# Antibody Fv variants against ClpS

The target was the ATP-dependent Clp protease adapter protein ClpS from Actinomycetota.

Target sequence: MTTPVEQEWTQADAVGAELGAEDKPWQTLVWNDPVNLMGYVTYVFQKLFGYSKDQATKLMLDVHHKGRAIVSSGSKDKVEGDVAKLHAAGLWATMQRSS

Starting Fv, with heavy (HC) and light (LC) chains each numbered sequentially: VH: EVQLVESGGGLVQPGGSLRLSCAASGFTIRNYWMNWVRQAPGKGLEWVGEILGTKPGGTTHYAESVKGRFTISRDDSKNSLYLQMNSLKTEDTAVYYCAREAYDFEDDDNDEYGFDPWGQGTTVTVSS VL: DIVMTQTPLSLSVTPGQPASISCKSSQSLLIDDSNTLFNWVLQKPGQSPQRLIYEVSKRSSGVPDRFSGSGSGTDFTLKISRVEAEDVGVYYCMQDLGLATFGQGTKLEIK

Predicted structure:
Amino acid sequence: MTTPVEQEWTQADAVGAELGAEDKPWQTLVWNDPVNLMGYVTYVFQKLFGYSKDQATKLMLDVHHKGRAIVSSGSKDKVEGDVAKLHAAGLWATMQRSS
Amino acid sequence: EVQLVESGGGLVQPGGSLRLSCAASGFTIRNYWMNWVRQAPGKGLEWVGEILGTKPGGTTHYAESVKGRFTISRDDSKNSLYLQMNSLKTEDTAVYYCAREAYDFEDDDNDEYGFDPWGQGTTVTVSS
Amino acid sequence: DIVMTQTPLSLSVTPGQPASISCKSSQSLLIDDSNTLFNWVLQKPGQSPQRLIYEVSKRSSGVPDRFSGSGSGTDFTLKISRVEAEDVGVYYCMQDLGLATFGQGTKLEIK
């Protein structure tokens, strides 16, 4: 995914939220990494994002079977923080704009 | 019996170093997320840091008060957790506990969370 | 960092009477679910800490059913239906969503 995803958000005015800049949310992706245990990945999703065990397991299985899963979304700043937390937990994570 | 035992505490001067050890028995630490927590005299509990999973390197986190000075490591072959403390300050004086996050990475039926067990603690005193 | 604020910081309770301890987080820990990483820890006099309640409301093995936990979002409560002498100690709430943090502790005494 190499889309130039940053160019539109830089015009968003955090002070002028009533302007209705409905920027497409950023997404956090976790990619399959065969070195990490499935139970570890499940726990990381619970710890970092507050998912229930069932929800975290479903996301982990998507990573394992589909190669990746979207684990969070939001503003660029929020998603940058989420990616950093996932990297600190030893997971392979990237970010993209939705669409 | 699932148990953690800390050792290596003692008296050290400001600017000095100490290495604490935490020996685990009754379980294999590689399957668990491990933590250090401290308690200054007459004060509450303060989380110090954690070591996540089995990956070395980018798998540790620290409280801001100790970042850059303390290093957590693990040796799965010795079933042990370590805390290397450098550039010690008087405010680092505390009882240091290791604690296991109860979630077992290899158990598909995981239903336990929280810090269990805790060790009995080892005392570090930083004083001139 | 998520700040955990306990009230009260000290309780003096007649044996057999109920006790209640509140813990508030500076951020929501999870609105629609039990907070899997919210816990209560007890430190009895002269002892190391021990897990009391995990996942908001689940009692650790050996913890009597007079202890109960509840709450969601930012507000959590530990209740003891009938306080006994063995319940003395300091009770800490803690969260482990991201970097773990503890409340200040609530000292429970028998009056």
């Amino acid at each position: 995914m190499t889309t130039p995803v940053e160019q539109e958000w830089t015009q968003a005015d955090a002070v002028g939220a009533e302007l209705g800049a409905e920027d497409k949310p950023w997404q956090t992706l976790v990619w399959n990494d065969p070195v990490n245990l499935m139970g570890y990945v499940t726990y990381v999703f619970q710890k970092l994002f507050g998912y229930s065990k069932d929800q975290a397991t479903k996301l982990m299985l998507d990573v394992h079977h589909k190669g990746r899963a979207i684990v969070s979304s939001g503003s660029k700043d929020k998603v940058e923080g989420d990616v950093a937390k996932l990297h600190a937990a030893g997971l392979w994570a990237t970010m993209q704009r939705s669409s | 019996e699932v148990q953690l035992v800390e050792s290596g505490g003692g008296l050290v001067q400001p600017g000095g170093s100490l290495r604490l050890s935490c020996a685990a028995s009754g379980f294999t630490i590689r399957n668990y997320w491990m933590n250090w927590v401290r308690q200054a005299p007459g004060k509450g509990l303060e989380w110090v840091g954690e070591i996540l999973g089995t990956k070395p390197g980018g798998t540790t986190h620290y409280a801001e008060s100790v970042k850059g000075r303390f290093t957590i490591s693990r040796d799965d072959s010795k079933n042990s957790l370590y805390l290397q403390m450098n550039s010690l300050k008087t405010e680092d004086t505390a009882v240091y506990y290791c604690a296991r996050e109860a979630y077992d990475f290899e158990d598909d039926d995981n239903d336990e969370y929280g810090f269990d067990p805790w060790g009995q603690g080892t005392t570090v005193t930083v004083s001139s | 960092d998520i700040v955990m604020t306990q009230t009260p910081l000290s309780l003096s309770v007649t044996p057999g009477q109920p006790a209640s301890i509140s813990c508030k987080s500076s951020q929501s820990l999870l609105i629609d679910d039990s907070n899997t990483l919210f816990n209560w820890v007890l430190q009895k006099p002269g002892q190391s800490p021990q897990r009391l309640i995990y996942e908001v409301s689940k009692r650790s093995s050996g913890v009597p059913d007079r202890f109960s936990g509840s709450g969601s979002g930012t507000d959590f409560t530990l209740k003891i239906s009938r306080v006994e002498a063995e319940d003395v100690g300091v009770y800490y709430c803690m969260q482990d969503l991201g970097l773990a943090t503890f409340g200040q502790g609530t000292k429970l005494e028998i009056k």

All structures and outcomes here were computed, and none was tested experimentally.

## Design 1: LC L30G

LC L30 in CDR-L1, which rested against target loop residue G50, was replaced with glycine. The mutation was predicted to be advantageous, and this design became the current lead.

The glycine only grazed target G50, but neighboring LC I31 gained a backbone-to-backbone hydrogen bond with G50 and packed against target Y51. Removing the side chain probably let the two loops settle together. That apparently outweighed the loss of contacts between HC W33 and target V44, HC K55 and target D33, and the hydrogen bond from HC E101 to target Y43.

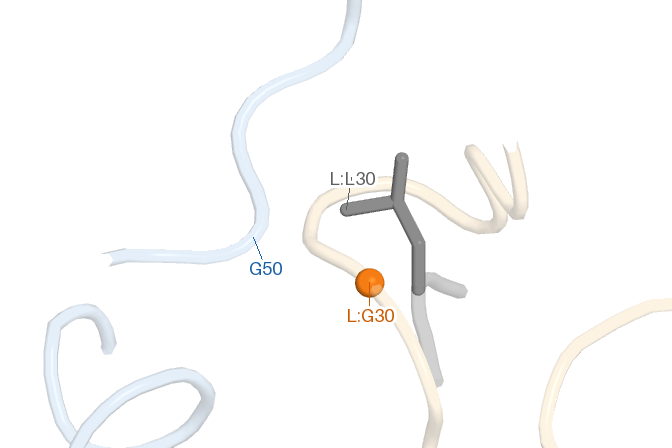
LC L30G beside target G50, with the old binder overlaid on the new pose (old side chain gray, new orange, target blue). Only one of the repeated predictions is pictured each time, with dashes for its possible hydrogen bonds; the text counts only contacts that most of the models share.

## Design 2: HC P56Y

Tyrosine replaced HC P56, a CDR-H2 residue lying against target Y40. The design was inferior to the current lead by the score and was dropped. The tyrosine still met target Y40, and HC E101 regained its hydrogen bond to target Y43, so the contacts did not explain the decline. Proline may have helped hold the loop's shape.

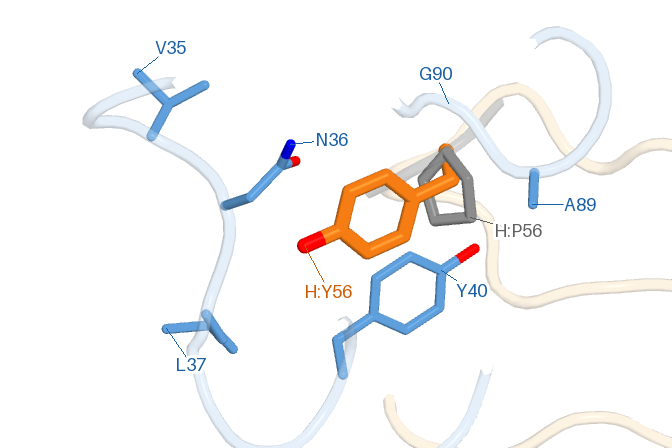
HC P56Y with target V35, N36, L37, Y40, A89 and G90.

## Design 3: LC S34R

LC S34 in CDR-L1 touched target loop residue S52 and was mutated to arginine. This was predicted to diminish binding and was not kept. The arginine formed a salt bridge with target D54, but the binder shifted position. Accommodating the long side chain may have cost more than the charge pair returned.

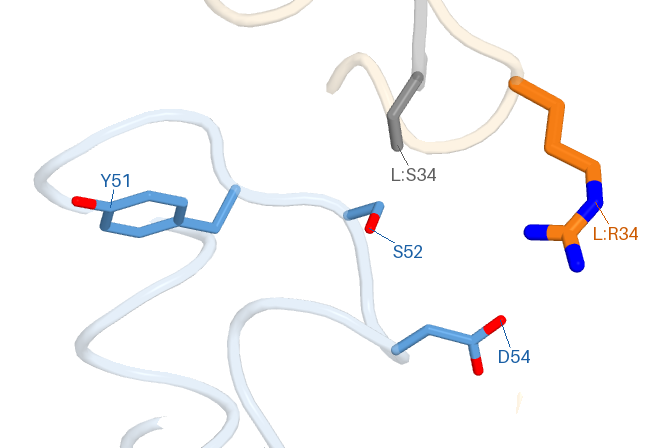
LC S34R with target Y51, S52 and D54.

## Design 4: LC S28F

Phenylalanine took the place of LC S28, a CDR-L1 residue that only brushed target V15. The mutation was predicted to be tolerated, with no clear benefit, and the current lead stayed. The ring found no lasting partner, which suggests a peripheral position. Hydrogen bonds gained from HC K55 to target N36 and from HC E101 to target Y43 made no evident difference.

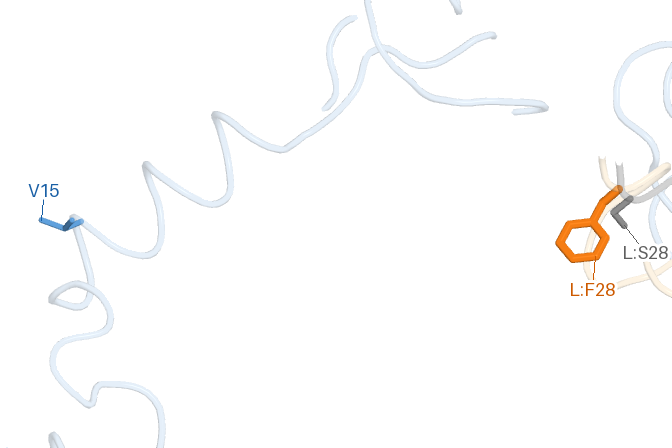
LC S28F with target V15.

## Design 5: HC L52I

HC L52 in CDR-H2, packed against target helix residue A89, was changed to isoleucine. By the score the design was about level with the current lead, which was retained.

The binder moved, leaving the isoleucine in faint contact with target A88 and A89. HC W33 regained target V44, while HC E101 traded its packing against target Y43 for a hydrogen bond to it and a salt bridge with target K47. These changes may have canceled out.

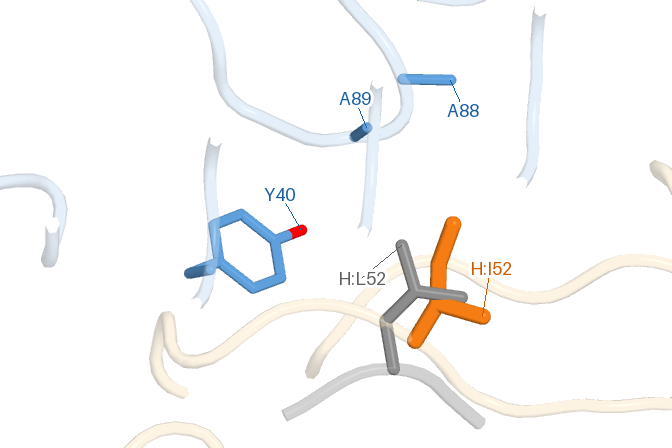
HC L52I with target Y40, A88 and A89.

## Design 6: LC L97T

LC L97 in CDR-L3, which contacted target A14 in the current lead, became threonine. The mutation was predicted to be damaging and was discarded. Threonine hardly reached target K47 and G50, and HC N110 lost its backbone hydrogen bond to target K53. A short, polar side chain probably could not supply leucine's nonpolar packing.

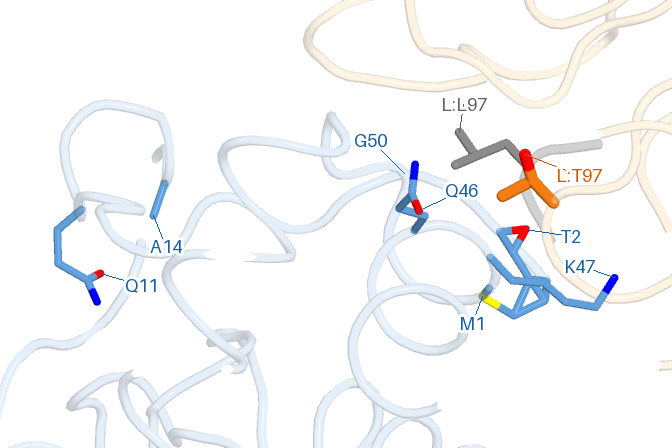
LC L97T with nearby target residues, including A14, Q46, K47 and G50.

## Design 7: LC I31Q

Glutamine replaced LC I31, the CDR-L1 residue that packed against target Y51 and paired backbones with target G50. Predicted binding was essentially unchanged, so the current lead stood. Glutamine kept both interactions, packed against target F49 and hydrogen-bonded to its backbone, while LC D96 gained packing against target K47. The cost of taking the amide out of water may have offset these additions.

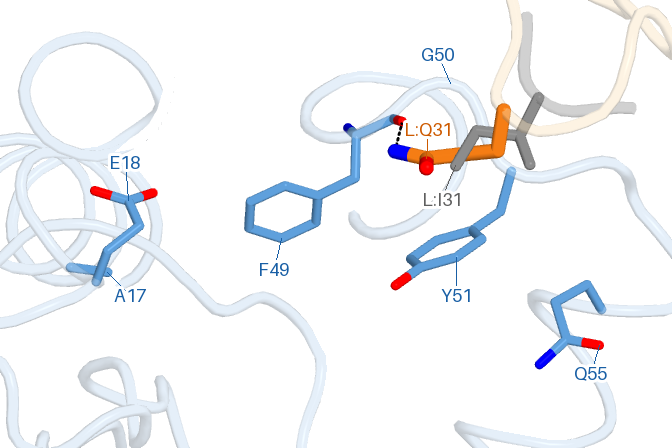
LC I31Q with target residues including F49, G50, Y51 and Q55.

## Design 8: HC Y113Q

HC Y113 in CDR-H3 lay across target helix residues Y43 and Q46 and hydrogen-bonded to Q46. It was mutated to glutamine. The design was far inferior by the score and was rejected.

Glutamine made no stable target contact, and LC I31 lost its backbone bond with target G50. New contacts from HC T54 to target Y40 and from HC E101 to target Y43 and K47 did not compensate. The aromatic ring likely provided reach and a broad packing surface that glutamine lacked.

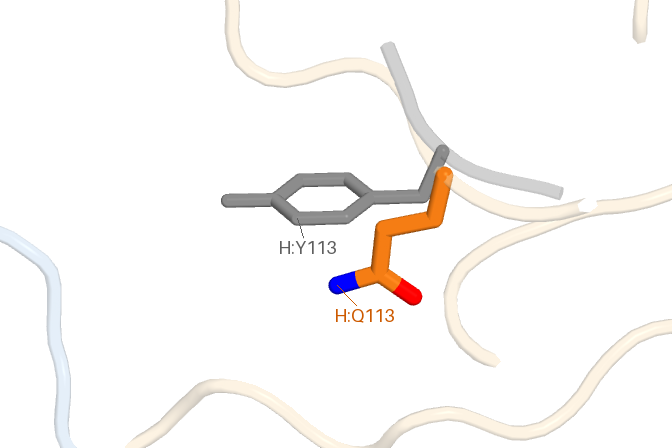
HC Y113Q, with the old binder overlaid on the new pose and no target residue near enough to draw.

## Design 9: HC E101L

Leucine was substituted for HC E101, a CDR-H3 residue resting against target Y43. This was predicted to diminish binding sharply, and the glutamate was kept. The complex could not be modeled reliably, so no new contacts could be assigned. A polar group may be needed here, near the hydroxyl of target Y43 and the charge of target K47.

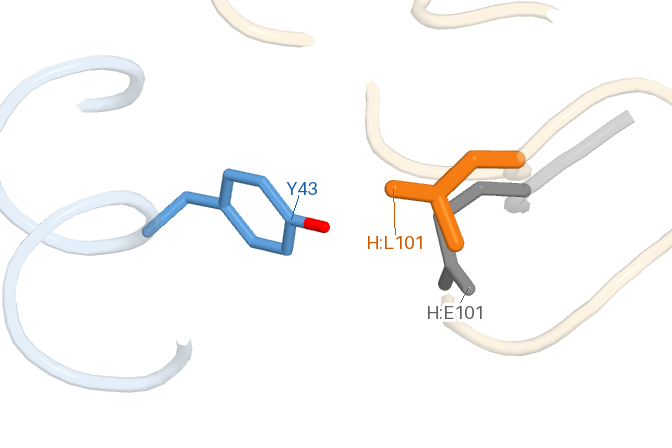
HC E101L with target Y43.

## Design 10: LC G98S

LC G98 in CDR-L3, whose backbone hydrogen-bonded with target K47, was changed to serine. The score placed this design as inferior, and it was set aside. The backbone bonds survived, HC T54 gained packing against target Y40, and HC E101 hydrogen-bonded to target Y43. The contacts thus gave no explanation, although the loop may favor a conformation that glycine adopts more easily.

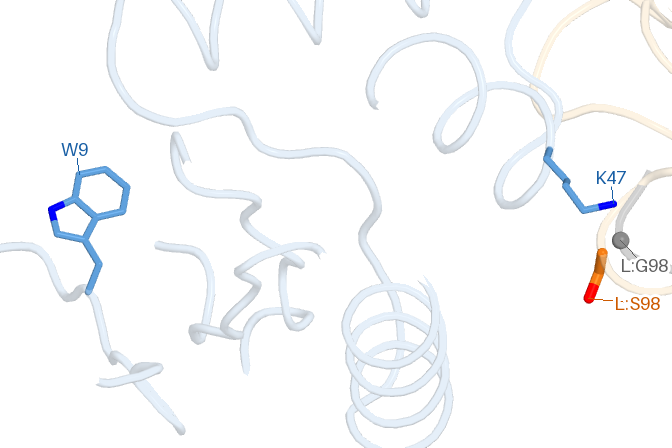
LC G98S with target W9 and K47.

## Design 11: LC D96N

LC D96 in CDR-L3 hydrogen-bonded to target Y43 and held target K47 through a salt bridge and a backbone hydrogen bond. It was replaced with asparagine. The mutation was predicted to boost binding and joined LC L30G in the current lead.

Asparagine kept only the backbone bond, while HC E101 took over the hydrogen bond to target Y43 and the salt bridge with K47. With HC E50 also beside that lysine, removing a negative charge may have eased repulsion among the binder's acidic groups.

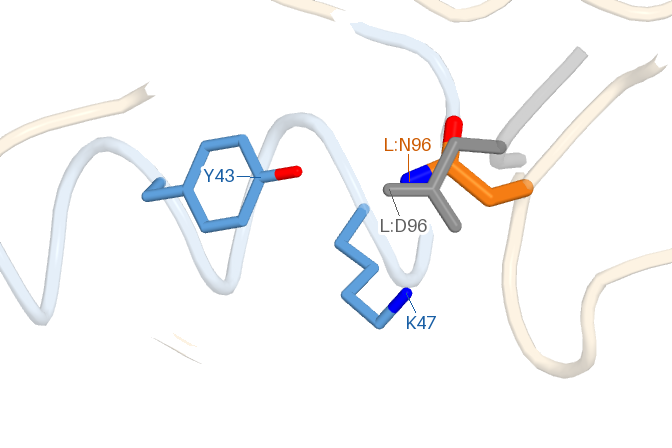
LC D96N with target Y43 and K47.

## Design 12: HC L52I with LC D96N

Isoleucine again replaced HC L52, which still lay against target A89. The change was predicted to be tolerated without gain and was not carried forward. Isoleucine preserved that contact, as might be expected of a similar nonpolar side chain. HC E50 lost its salt bridge with target K47 at no apparent cost.

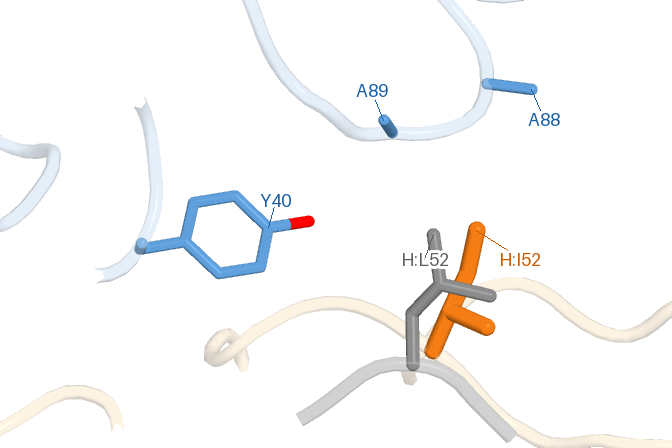
HC L52I with target Y40, A88 and A89.

## Design 13: HC W33V

HC W33 in CDR-H1, which spanned target Y40, Y43, V44 and K47 in the current lead, was mutated to valine. Superior by the score, this design became the current lead.

Valine touched only target Y43, while LC N96 gained hydrogen bonds to target Y43 and K47. HC E101 gave up its polar contacts with that pair, and HC L52 left target A89. The smaller side chain may have let the target helix seat better against CDR-L3.

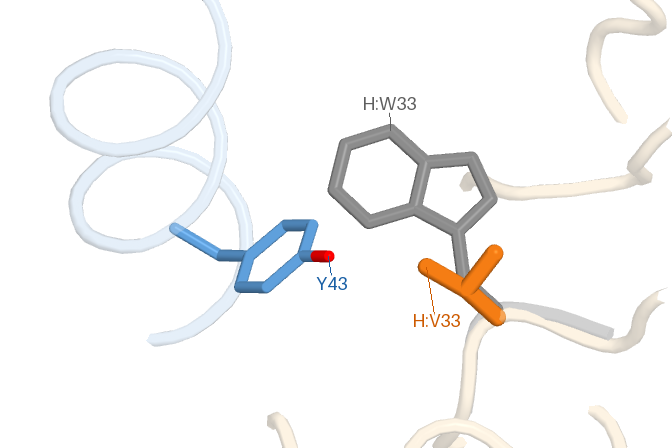
HC W33V with target Y43, the old binder overlaid on the new pose.

## Design 14: HC L52I with HC W33V

HC L52, now resting against target Y40, was changed to isoleucine. The design was comparable by the score, and leucine stayed. Isoleucine contacted both target Y40 and Y43, suggesting that either isomer could serve beside these rings.

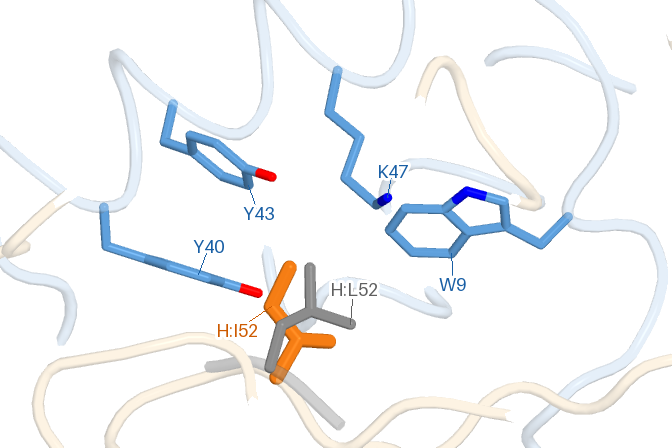
HC L52I with target W9, Y40, Y43 and K47.

## Design 15: LC Q27E

LC Q27 in CDR-L1 had no persistent target contact and was replaced with glutamate. The mutation was predicted to be neutral and was not adopted. Glutamate also found no partner, so its charge probably faced solvent.

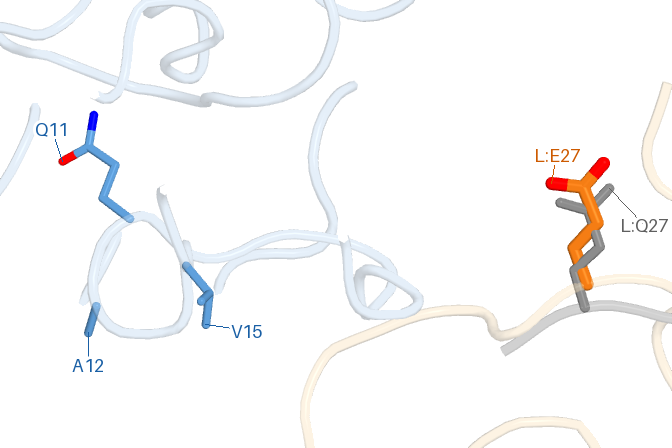
LC Q27E with target Q11, A12 and V15.

## Final design: LC L30G, LC D96N and HC W33V

Design 13 was the best overall. It was far superior to the start by the score, with moderate confidence in its predicted interface.

Final sequence: VH: EVQLVESGGGLVQPGGSLRLSCAASGFTIRNYVMNWVRQAPGKGLEWVGEILGTKPGGTTHYAESVKGRFTISRDDSKNSLYLQMNSLKTEDTAVYYCAREAYDFEDDDNDEYGFDPWGQGTTVTVSS VL: DIVMTQTPLSLSVTPGQPASISCKSSQSLGIDDSNTLFNWVLQKPGQSPQRLIYEVSKRSSGVPDRFSGSGSGTDFTLKISRVEAEDVGVYYCMQNLGLATFGQGTKLEIK

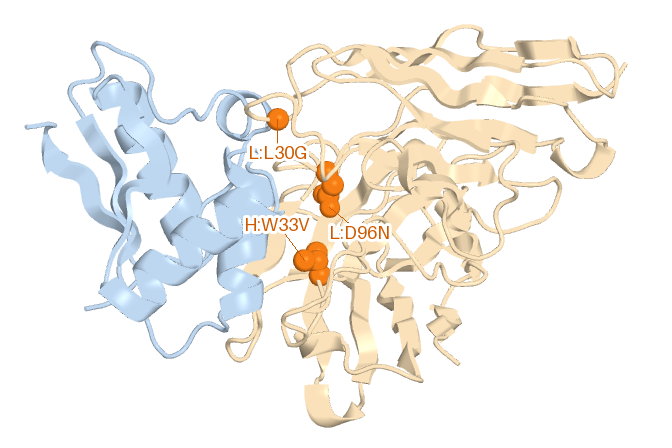
The final complex, with the target pale blue, the binder pale orange and side chains differing from the start as orange spheres.

## What the predictions favored against ClpS

The modeled interface centered on the target helix bearing Y40, Y43, Q46 and K47. HC Y103, F105 and Y113 covered it with aromatic rings, while HC E50, LC N96 and the LC G98 backbone held target K47. LC I31 paired backbones with the adjoining target loop at G50.

The predictions most strongly favored keeping tyrosine at HC 113 and glutamate at HC 101, although each was compared with only one substitute. They preferred glycine at LC 30, a compact nonpolar residue at HC 33 and a neutral amide at LC 96. HC 52 accepted leucine or isoleucine, and the changes at LC 27, 28 and 31 mattered little.

They disfavored tyrosine in place of HC P56, serine at LC 98, a long charged side chain at LC 34 and a short polar one at LC 97. Added contacts alone were a poor guide, as every retained mutation reduced bulk or charge.